Engineer: The target is a DUF6894 domain-containing protein from an unclassified Mesorhizobium, a bacterium; the chain may be one domain of it. The binder is a nanobody. Both are numbered sequentially along the chains shown.

Target: MPTFHFHVDNGEFNPDDEGVDLPDLDAARQEAVRAAGEMINDSKRSFWEHMTPWIMNVTDDRNRLLFTLQFAAKVPSGEALYIPRERETKNPPAEASG
Starting nanobody: QVQLQESGGGLVQAGGSLRLSCAASGSLSSFYRMGWYRQAPGKEREFVAAILSSGATNYADSVKGRFTISRDNAKNTVYLQMNSLKPEDTAVYYCAVKRRDNPSEKYWGQGTQVTVSS

This is the structural model for those sequences.
């Protein structure tokens, strides 16, 4: 089973020296999302206090970067209105007069 | 702060089995990674096994197929089942954990001696 390393940088570098054995890259992607969710949720207060992007770099056991996850927030500097995009319809309805 | 207490070490004949326990002072749900390490006299501490909060595991090559890491969240305890023990498994075994909210810090137990006689 290949070994994957889940390095975290949340303003402080947290290397994953030992890694974890997972069957393939798809499993590594799923574990990365699950682990990121856990860690971010447990750190939600400090995330807002510092506003530092939360980064996970996943490597194989030869330090090849396979993918990166990032969780970040932006706060508008002034008033910003959220205008929802229109819902997409598969077949536009016929123009109705009613 | 995290407090970890290992138990279950002792003297065992080669080919025998032993189960180590690591009781945590807090909930295991606060940890991302829980693991076992060992240090033989005159050698550096080495990785043995780890289990993630997801249940995914990793083992050192020297123990694969013989050792099994597991946990019991209700008892806040991590286990290492050691089968087919060899004299080269003789070491002080340490429990270690990383918290989910600060994975940069690793917390260590005091260690438990395992001695495997030939």
């Amino acid at each position: 089973m290949p070994t994957f390393h889940f390095h975290v940088d949340n303003g402080e570098f947290n290397p994953d020296d030992e890694g974890v054995d997972l069957p393939d890259l798809d499993a590594a992607r799923q574990e990365a999302v699950r682990a990121a969710g856990e860690m971010i949720n447990d750190s939600k207060r400090s995330f807002w206090e510092h506003m530092t992007p939360w980064i996970m770099n996943v490597t194989d056991d030869r330090n090849r970067l396979l993918f990166t996850l990032q969780f970040a927030a932006k706060v508008p500097s002034g008033e910003a209105l959220y205008i929802p995009r229109e819902r997409e319809t598969k077949n536009p309805p016929a123009e109705a007069s009613g | 702060q995290v407090q970890l207490q290992e138990s279950g070490g002792g003297l065992v004949q080669a080919g025998g089995s032993l189960r180590l326990s690591c009781a945590a002072s807090g909930s295991l749900s606060s940890f991302y990674r829980m693991g076992w390490y060992r240090q033989a006299p005159g050698k550096e501490r080495e990785f043995v096994a780890a289990i993630l909060s997801s249940g995914a595991t990793n083992y050192a090559d020297s123990v694969k197929g013989r050792f099994t890491i597991s946990r019991d969240n209700a008892k806040n305890t991590v286990y290492l089942q050691m089968n087919s023990l060899k004299p080269e498994d003789t070491a002080v075994y340490y429990c270690a954990v990383k918290r989910r909210d600060n994975p940069s810090e690793k917390y260590w137990g005091q260690g438990t001696q395992v001695t495997v006689s030939s």

What does the binding site look like?

Analyst: It combines one face of a helix (Glu31, Arg34, Ala35, Glu38, Met39, Asp42, Ser43) with a loop running from Asn10 to Leu22, plus Thr3 and Val8 on strands. Much of it is acidic: Glu12, Asp16, Glu18 and Asp21 in the loop, and Glu31, Glu38 and Asp42 on the helix. Arg34 is the basic exception. All of this, poses and binding effects alike, is computed by a structure prediction model that scores the interface; nothing has been measured.

Engineer: How does the starting nanobody sit there?

Analyst: In the model, CDR1 and CDR2 cover the loop and the near part of the helix. Binder Arg33 pairs with Asp16, Ser53 and Ser54 hydrogen-bond to the helix, and Asn58 lies along Glu18 to Asp21. CDR3 reaches Glu38 and Asp42 through Arg100, and Glu12 and Asn14 through Ser104.

Engineer: The first step is in CDR3: Arg100Lys + Asn102Arg. Is this variant predicted to bind the target less well than the parent?

Analyst: Arg100 packs against Glu38 and Asp42 and forms salt bridges with both, while Asn102 is only marginally in contact with Glu12 and Asn14. No; better binding is predicted, and both swaps are carried forward. Lys100 still packs on the two acids, though without a clear salt bridge, and Arg102 just reaches Glu12. Arg33 now packs on Glu18, but Ser53 loses its hydrogen bond to Arg34. An added positive charge near an acidic loop may help, but the pair can't be separated.

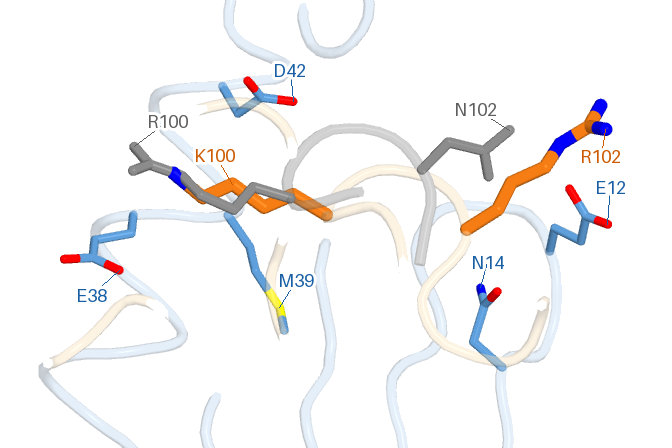
Arg100Lys + Asn102Arg, old side chains gray and new ones orange, beside the target's Glu12, Asn14, Glu38, Met39 and Asp42 in blue. Here and below, any dashes link polar atoms that lie close in one sampled model; the text goes by what most predictions agree on, which may be fewer bonds.

Engineer: Next, CDR2: Ser54Val. Is the result predicted to be a stronger or weaker binder?

Analyst: Ser54 hydrogen-bonds to the target's Glu31 and packs on Arg34. Weaker, by a large predicted margin, so the parent stays. The model no longer settles on a trustworthy placement, so there are no new contacts to read. Valine's side chain cannot hydrogen-bond, which probably costs the link to Glu31.

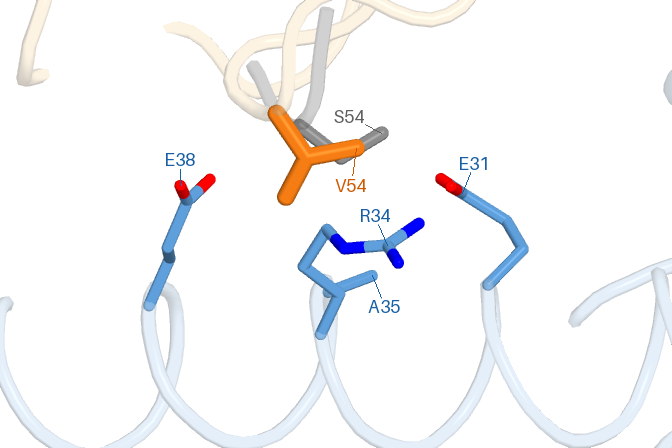
Ser54Val, laid onto the earlier design's pose, near target residues Glu31, Arg34, Ala35 and Glu38.

Engineer: Then Asn58Asp, at the end of CDR2. Affinity-enhancing, affinity-reducing or neutral, going by the prediction?

Analyst: In the parent, Asn58 packs on Val20 and Asp21, and its side chain hydrogen-bonds to the backbone of Asp21. The swap is predicted to be strongly affinity-reducing, and it is dropped. Again the model offers no dependable pose. The likely problem is charge: aspartate puts a negative group beside the target's own Asp21.

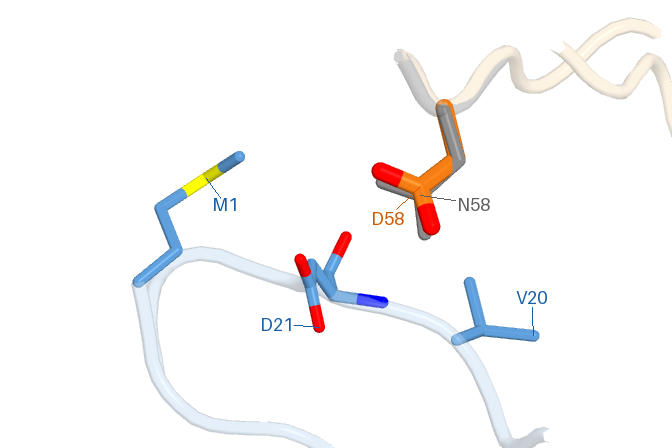
Asn58Asp, laid onto the earlier design's pose, near target residues Met1, Val20 and Asp21.

Engineer: In CDR1, Arg33Ser. Is binding predicted to be impaired?

Analyst: Arg33 packs on Glu18, forms a salt bridge with it, and hydrogen-bonds to the backbone of Gly19. Yes, severely impaired in the prediction, so Arg33 stays. No pose for Ser33 can be relied on. Serine is short and uncharged, so it presumably cannot replace the salt bridge.

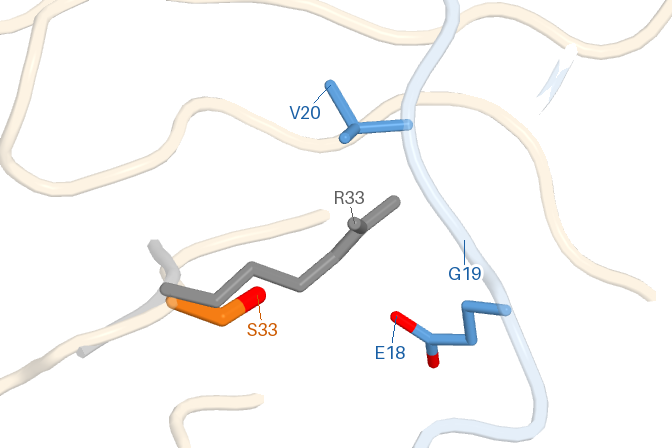
Arg33Ser near target residues Glu18, Gly19 and Val20.

Engineer: Back to position 54, with Ser54Tyr. Is the predicted binding weaker than the parent's?

Analyst: The old serine has the same two partners, Glu31 and Arg34. Yes, much weaker binding is predicted, and the parent is unchanged. The model finds no convincing placement here either. Tyrosine does keep a hydroxyl, so polarity alone isn't the issue; its bulk is the likelier obstacle.

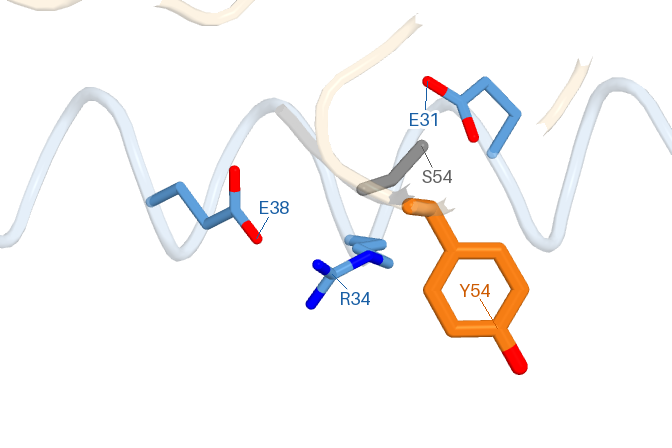
Ser54Tyr near target residues Glu31, Arg34 and Glu38.

Engineer: Now Lys100Trp, at one of the positions changed in the first step. Is it predicted to be stronger or weaker?

Analyst: Lys100 packs on Glu38 and Asp42. Weaker, predicted to be a plain loss, so lysine remains. Yet Trp100 makes plenty of contacts: it packs on Glu31, Ala35 and Glu38 and hydrogen-bonds to Glu38. Elsewhere, Lys98 pairs with Asp16, Asp101 reaches Met39 and Arg102 packs on Asn14, while Tyr32 lets go of Met39. The contact list alone would not foretell a loss; giving up a positive charge among acids is a plausible reason.

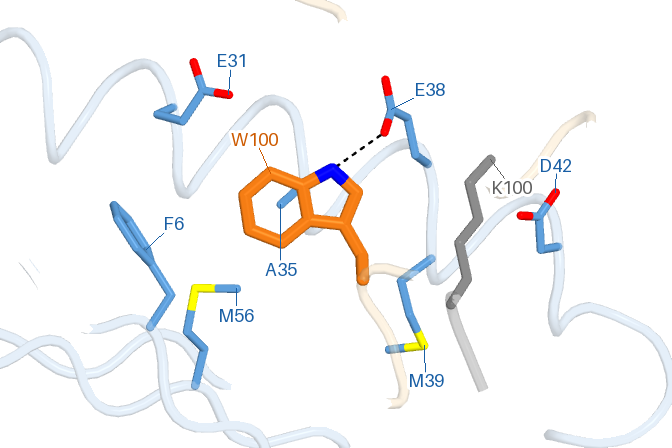
Lys100Trp near target residues Phe6, Glu31, Ala35, Glu38, Met39, Asp42 and Met56.

Engineer: Position 58 again, this time Asn58Lys. How would you classify it?

Analyst: Asn58 is still packing on Val20 and Asp21 and hydrogen-bonding to Asp21's backbone. Affinity-enhancing, with a large predicted gain, and Lys58 joins the parent. It forms a salt bridge with Asp21, hydrogen-bonds to Thr3 and packs on Gly19, Val20 and Asp21. Thr57 also gains a backbone-to-backbone hydrogen bond with Asp21. There are costs: Arg33 no longer packs on Glu18, Leu52 leaves Glu31, and Lys106 loses its salt bridge with Glu18. Opposite charge at Asp21 is the likely driver, the reverse of the aspartate case.

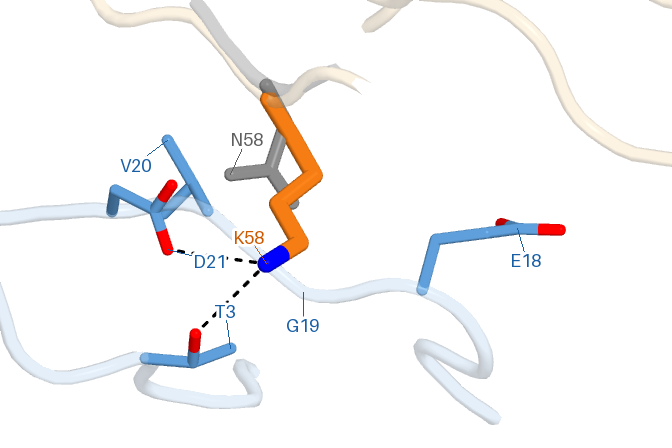
Asn58Lys, with the old binder laid onto the new pose, near target residues Thr3, Glu18, Gly19, Val20 and Asp21.

Engineer: Leu52Phe, also in CDR2. Is it predicted to impair binding?

Analyst: Leu52 packs on the target's Val20. Yes, binding is predicted to be plainly impaired, and leucine is kept. Phe52 packs on the same Val20, so the contacts don't explain the drop.

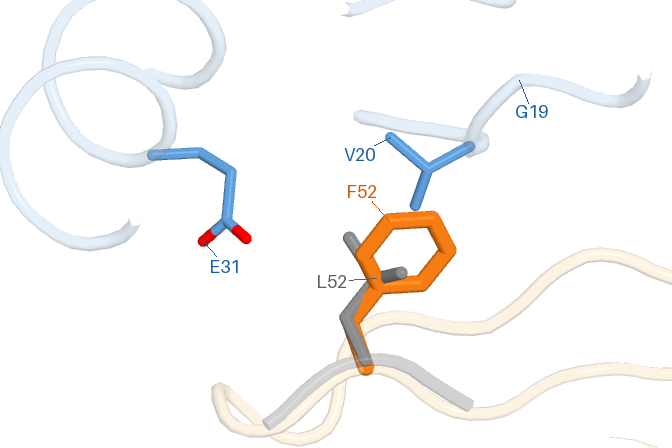
Leu52Phe near target residues Gly19, Val20 and Glu31.

Engineer: With lysine now at 58, try Lys58Leu. Is this variant predicted to fall below the parent?

Analyst: Lys58 has its salt bridge with Asp21, its hydrogen bond to Thr3 and its packing along Gly19 to Asp21. Yes, far weaker binding is predicted, so the lysine stays. The model gives no reliable pose for Leu58. Leucine is large enough to pack but carries no charge, which suggests that the polar end of lysine matters here.

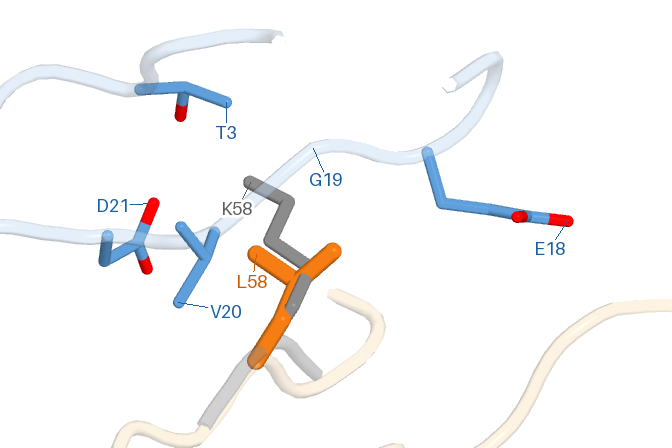
Lys58Leu near target residues Thr3, Glu18, Gly19, Val20 and Asp21.

Engineer: In CDR1, Tyr32Glu. That places an acid near an acidic helix. Is it predicted to be stronger or weaker?

Analyst: Tyr32 packs on Ala35 and Met39. Stronger, by a plain predicted margin, and Glu32 is carried forward. It does sit near Glu31 and Glu38, which should be unfavorable, but it also forms a salt bridge with Arg34 and still packs on Met39. Arg33 loses its salt bridge with Glu18, and Lys58 no longer packs on Asp21. The pairing with Arg34 probably outweighs the repulsion.

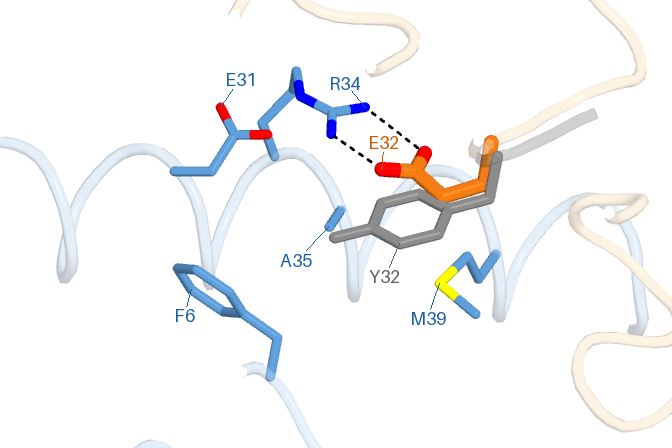
Tyr32Glu near target residues Phe6, Glu31, Arg34, Ala35 and Met39.

Engineer: Pro103Leu, in CDR3. Enhancing, reducing or neutral?

Analyst: Pro103 packs on Asn14 and Met39. Neutral, according to the prediction, so the parent keeps its proline. Leu103 holds both contacts and adds Val8. Lys58 packs on Asp21 again, but Glu32 loses its packing on Met39. These gains and losses may simply offset each other.

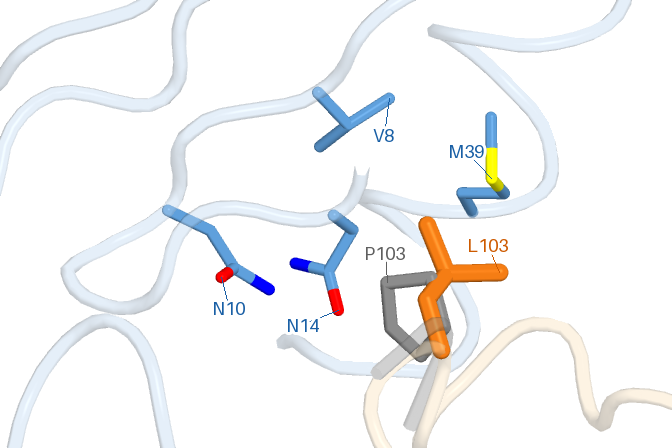
Pro103Leu near target residues Val8, Asn10, Asn14 and Met39.

Engineer: Ser54Gly, which removes the side chain altogether. Is binding predicted to be impaired?

Analyst: Ser54 is still hydrogen-bonded to Glu31 and packed on Arg34. Yes, plainly impaired in the prediction, though less drastically than with valine or tyrosine; serine stays. Gly54 only grazes Arg34, and Lys58 picks up packing on Asp21. With no side chain, glycine cannot replace the hydrogen bond to Glu31, the probable cause.

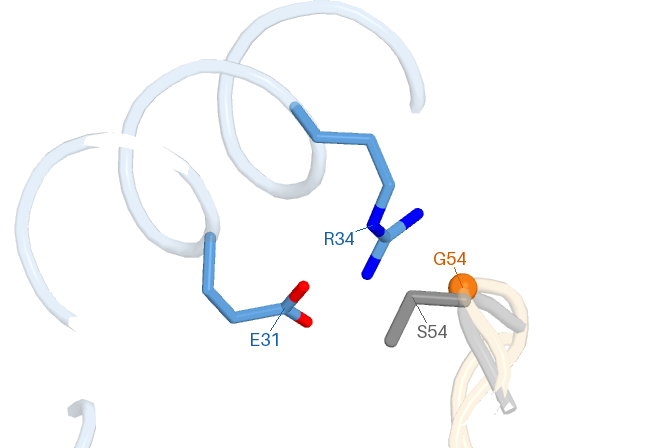
Ser54Gly near target residues Glu31 and Arg34.

Engineer: The same glycine with a CDR1 change: Arg33Lys + Ser54Gly. Is the pair predicted to bind less well than the parent?

Analyst: Arg33 now pairs with Asp16 and hydrogen-bonds to Gly19's backbone; Ser54 has its usual partners. Yes, plainly weaker binding is predicted, and neither swap is kept. Lys33 forms salt bridges with both Asp16 and Glu18, while Gly54 is only marginally in contact with Glu31 and Arg34. Ala56 gains packing on Val20, and Lys58 on Glu18. Since glycine alone also lowers the prediction, it may account for the loss, but this pair doesn't isolate lysine's share.

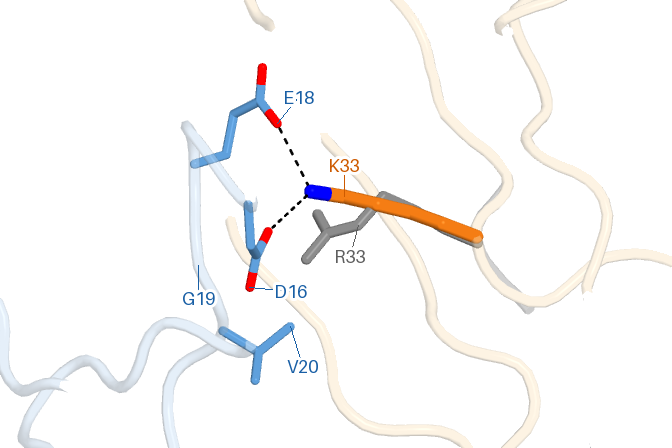
The Arg33Lys part of the double swap, near target residues Asp16, Glu18, Gly19 and Val20.

Engineer: Glu105Lys, late in CDR3. Is it predicted to be stronger or weaker?

Analyst: Glu105 has no lasting contact with the target. Neither; the prediction is comparable to before, and the parent stands. Lys105 finds no lasting contact either, so a side chain away from the interface probably has little to change.

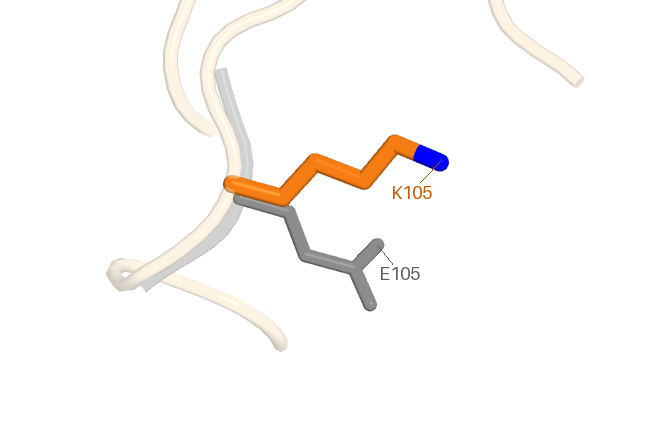
Glu105Lys, with no target residue close enough to be drawn.

Engineer: Arg33Lys + Pro103Leu, then. How do you classify the pair?

Analyst: Arg33 has Asp16 and the Gly19 backbone; Pro103 has Asn14 and Met39. Neutral, as predicted, so nothing is carried forward. Lys33 pairs with Asp16 and Glu18, and Leu103 packs on Val8, Asn14 and Met39. Lysine keeps the positive charge that serine lacked, which may be why this position tolerates it.

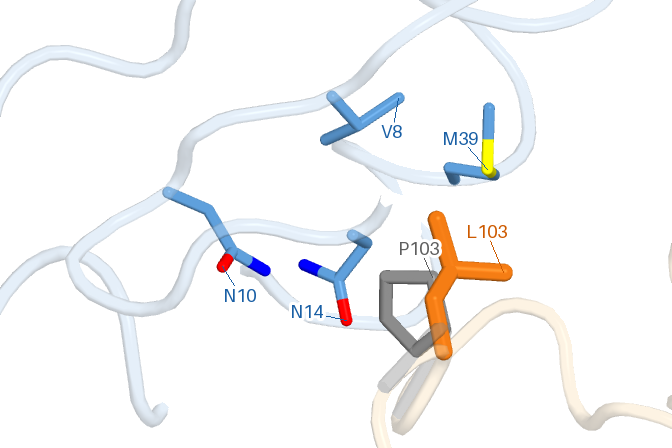
The Pro103Leu part of the double swap, near target residues Val8, Asn10, Asn14 and Met39.

Engineer: And Ser54Glu + Ser104Asn, joining CDR2 and CDR3. Is binding predicted to be impaired?

Analyst: Ser54 holds Glu31 and Arg34, while Ser104 hydrogen-bonds to and packs on Glu12. Yes, severely impaired in the prediction, so both serines stay. Glu54 still packs on Arg34 but loses the hydrogen bond to Glu31 and lies near Glu38, a like charge. Asn104 keeps both contacts with Glu12, and Lys64 gains a salt bridge with Asp21. Repulsion at 54 is the likelier reason, though the pair leaves asparagine's share open.

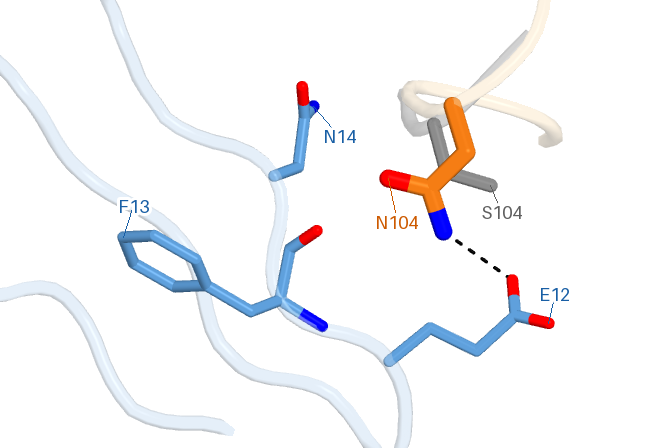
The Ser104Asn part of the double swap, near target residues Glu12, Phe13 and Asn14.

Engineer: Which design is best overall?

Analyst: The parent left by Tyr32Glu. It carries Tyr32Glu, Asn58Lys, Arg100Lys and Asn102Arg, and is predicted to bind far better than the starting nanobody, with a confident modelled interface.

Final nanobody: QVQLQESGGGLVQAGGSLRLSCAASGSLSSFERMGWYRQAPGKEREFVAAILSSGATKYADSVKGRFTISRDNAKNTVYLQMNSLKPEDTAVYYCAVKRKDRPSEKYWGQGTQVTVSS

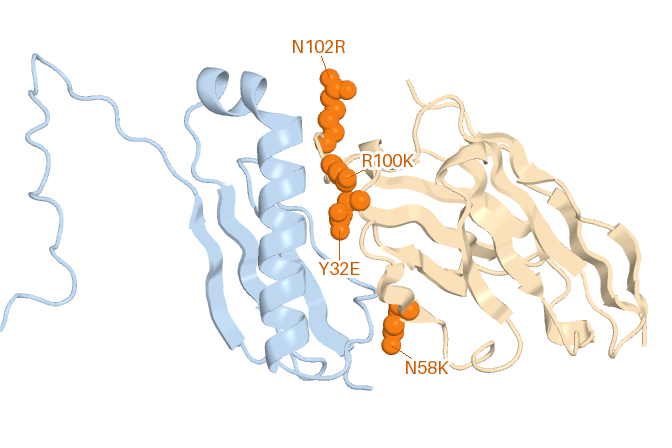
The whole final complex, target pale blue and binder pale orange, with the side chains that differ from the start as orange spheres.

Engineer: So what does this target want from a binder?

Analyst: Above all, the predictions favor charge matched residue by residue. Position 58 wants a long, positive side chain for Asp21; aspartate and leucine both fail there in the model. Position 33 also wants a positive charge, facing Asp16 and Glu18: serine fails, while lysine seems tolerated, though it was only tried in pairs. Position 32 shows the exception, where glutamate can use Arg34 despite its acidic neighbors.

Position 54 wants serine, small and able to hydrogen-bond to Glu31. Valine, tyrosine and glycine all lower the prediction, as does glutamate in its pair. At 52, leucine is favored over phenylalanine, for reasons the contacts don't show. At 100, lysine is favored over tryptophan; whether it beats the original arginine is unresolved, because that swap came together with Asn102Arg.

Position 103 accepts proline or leucine against Asn14 and Met39, and 105 hardly matters. What to avoid is negative charge beside Asp21, bulk at 54, and trading a well-placed charge for greasy or aromatic surface. More contacts did not always mean a better prediction.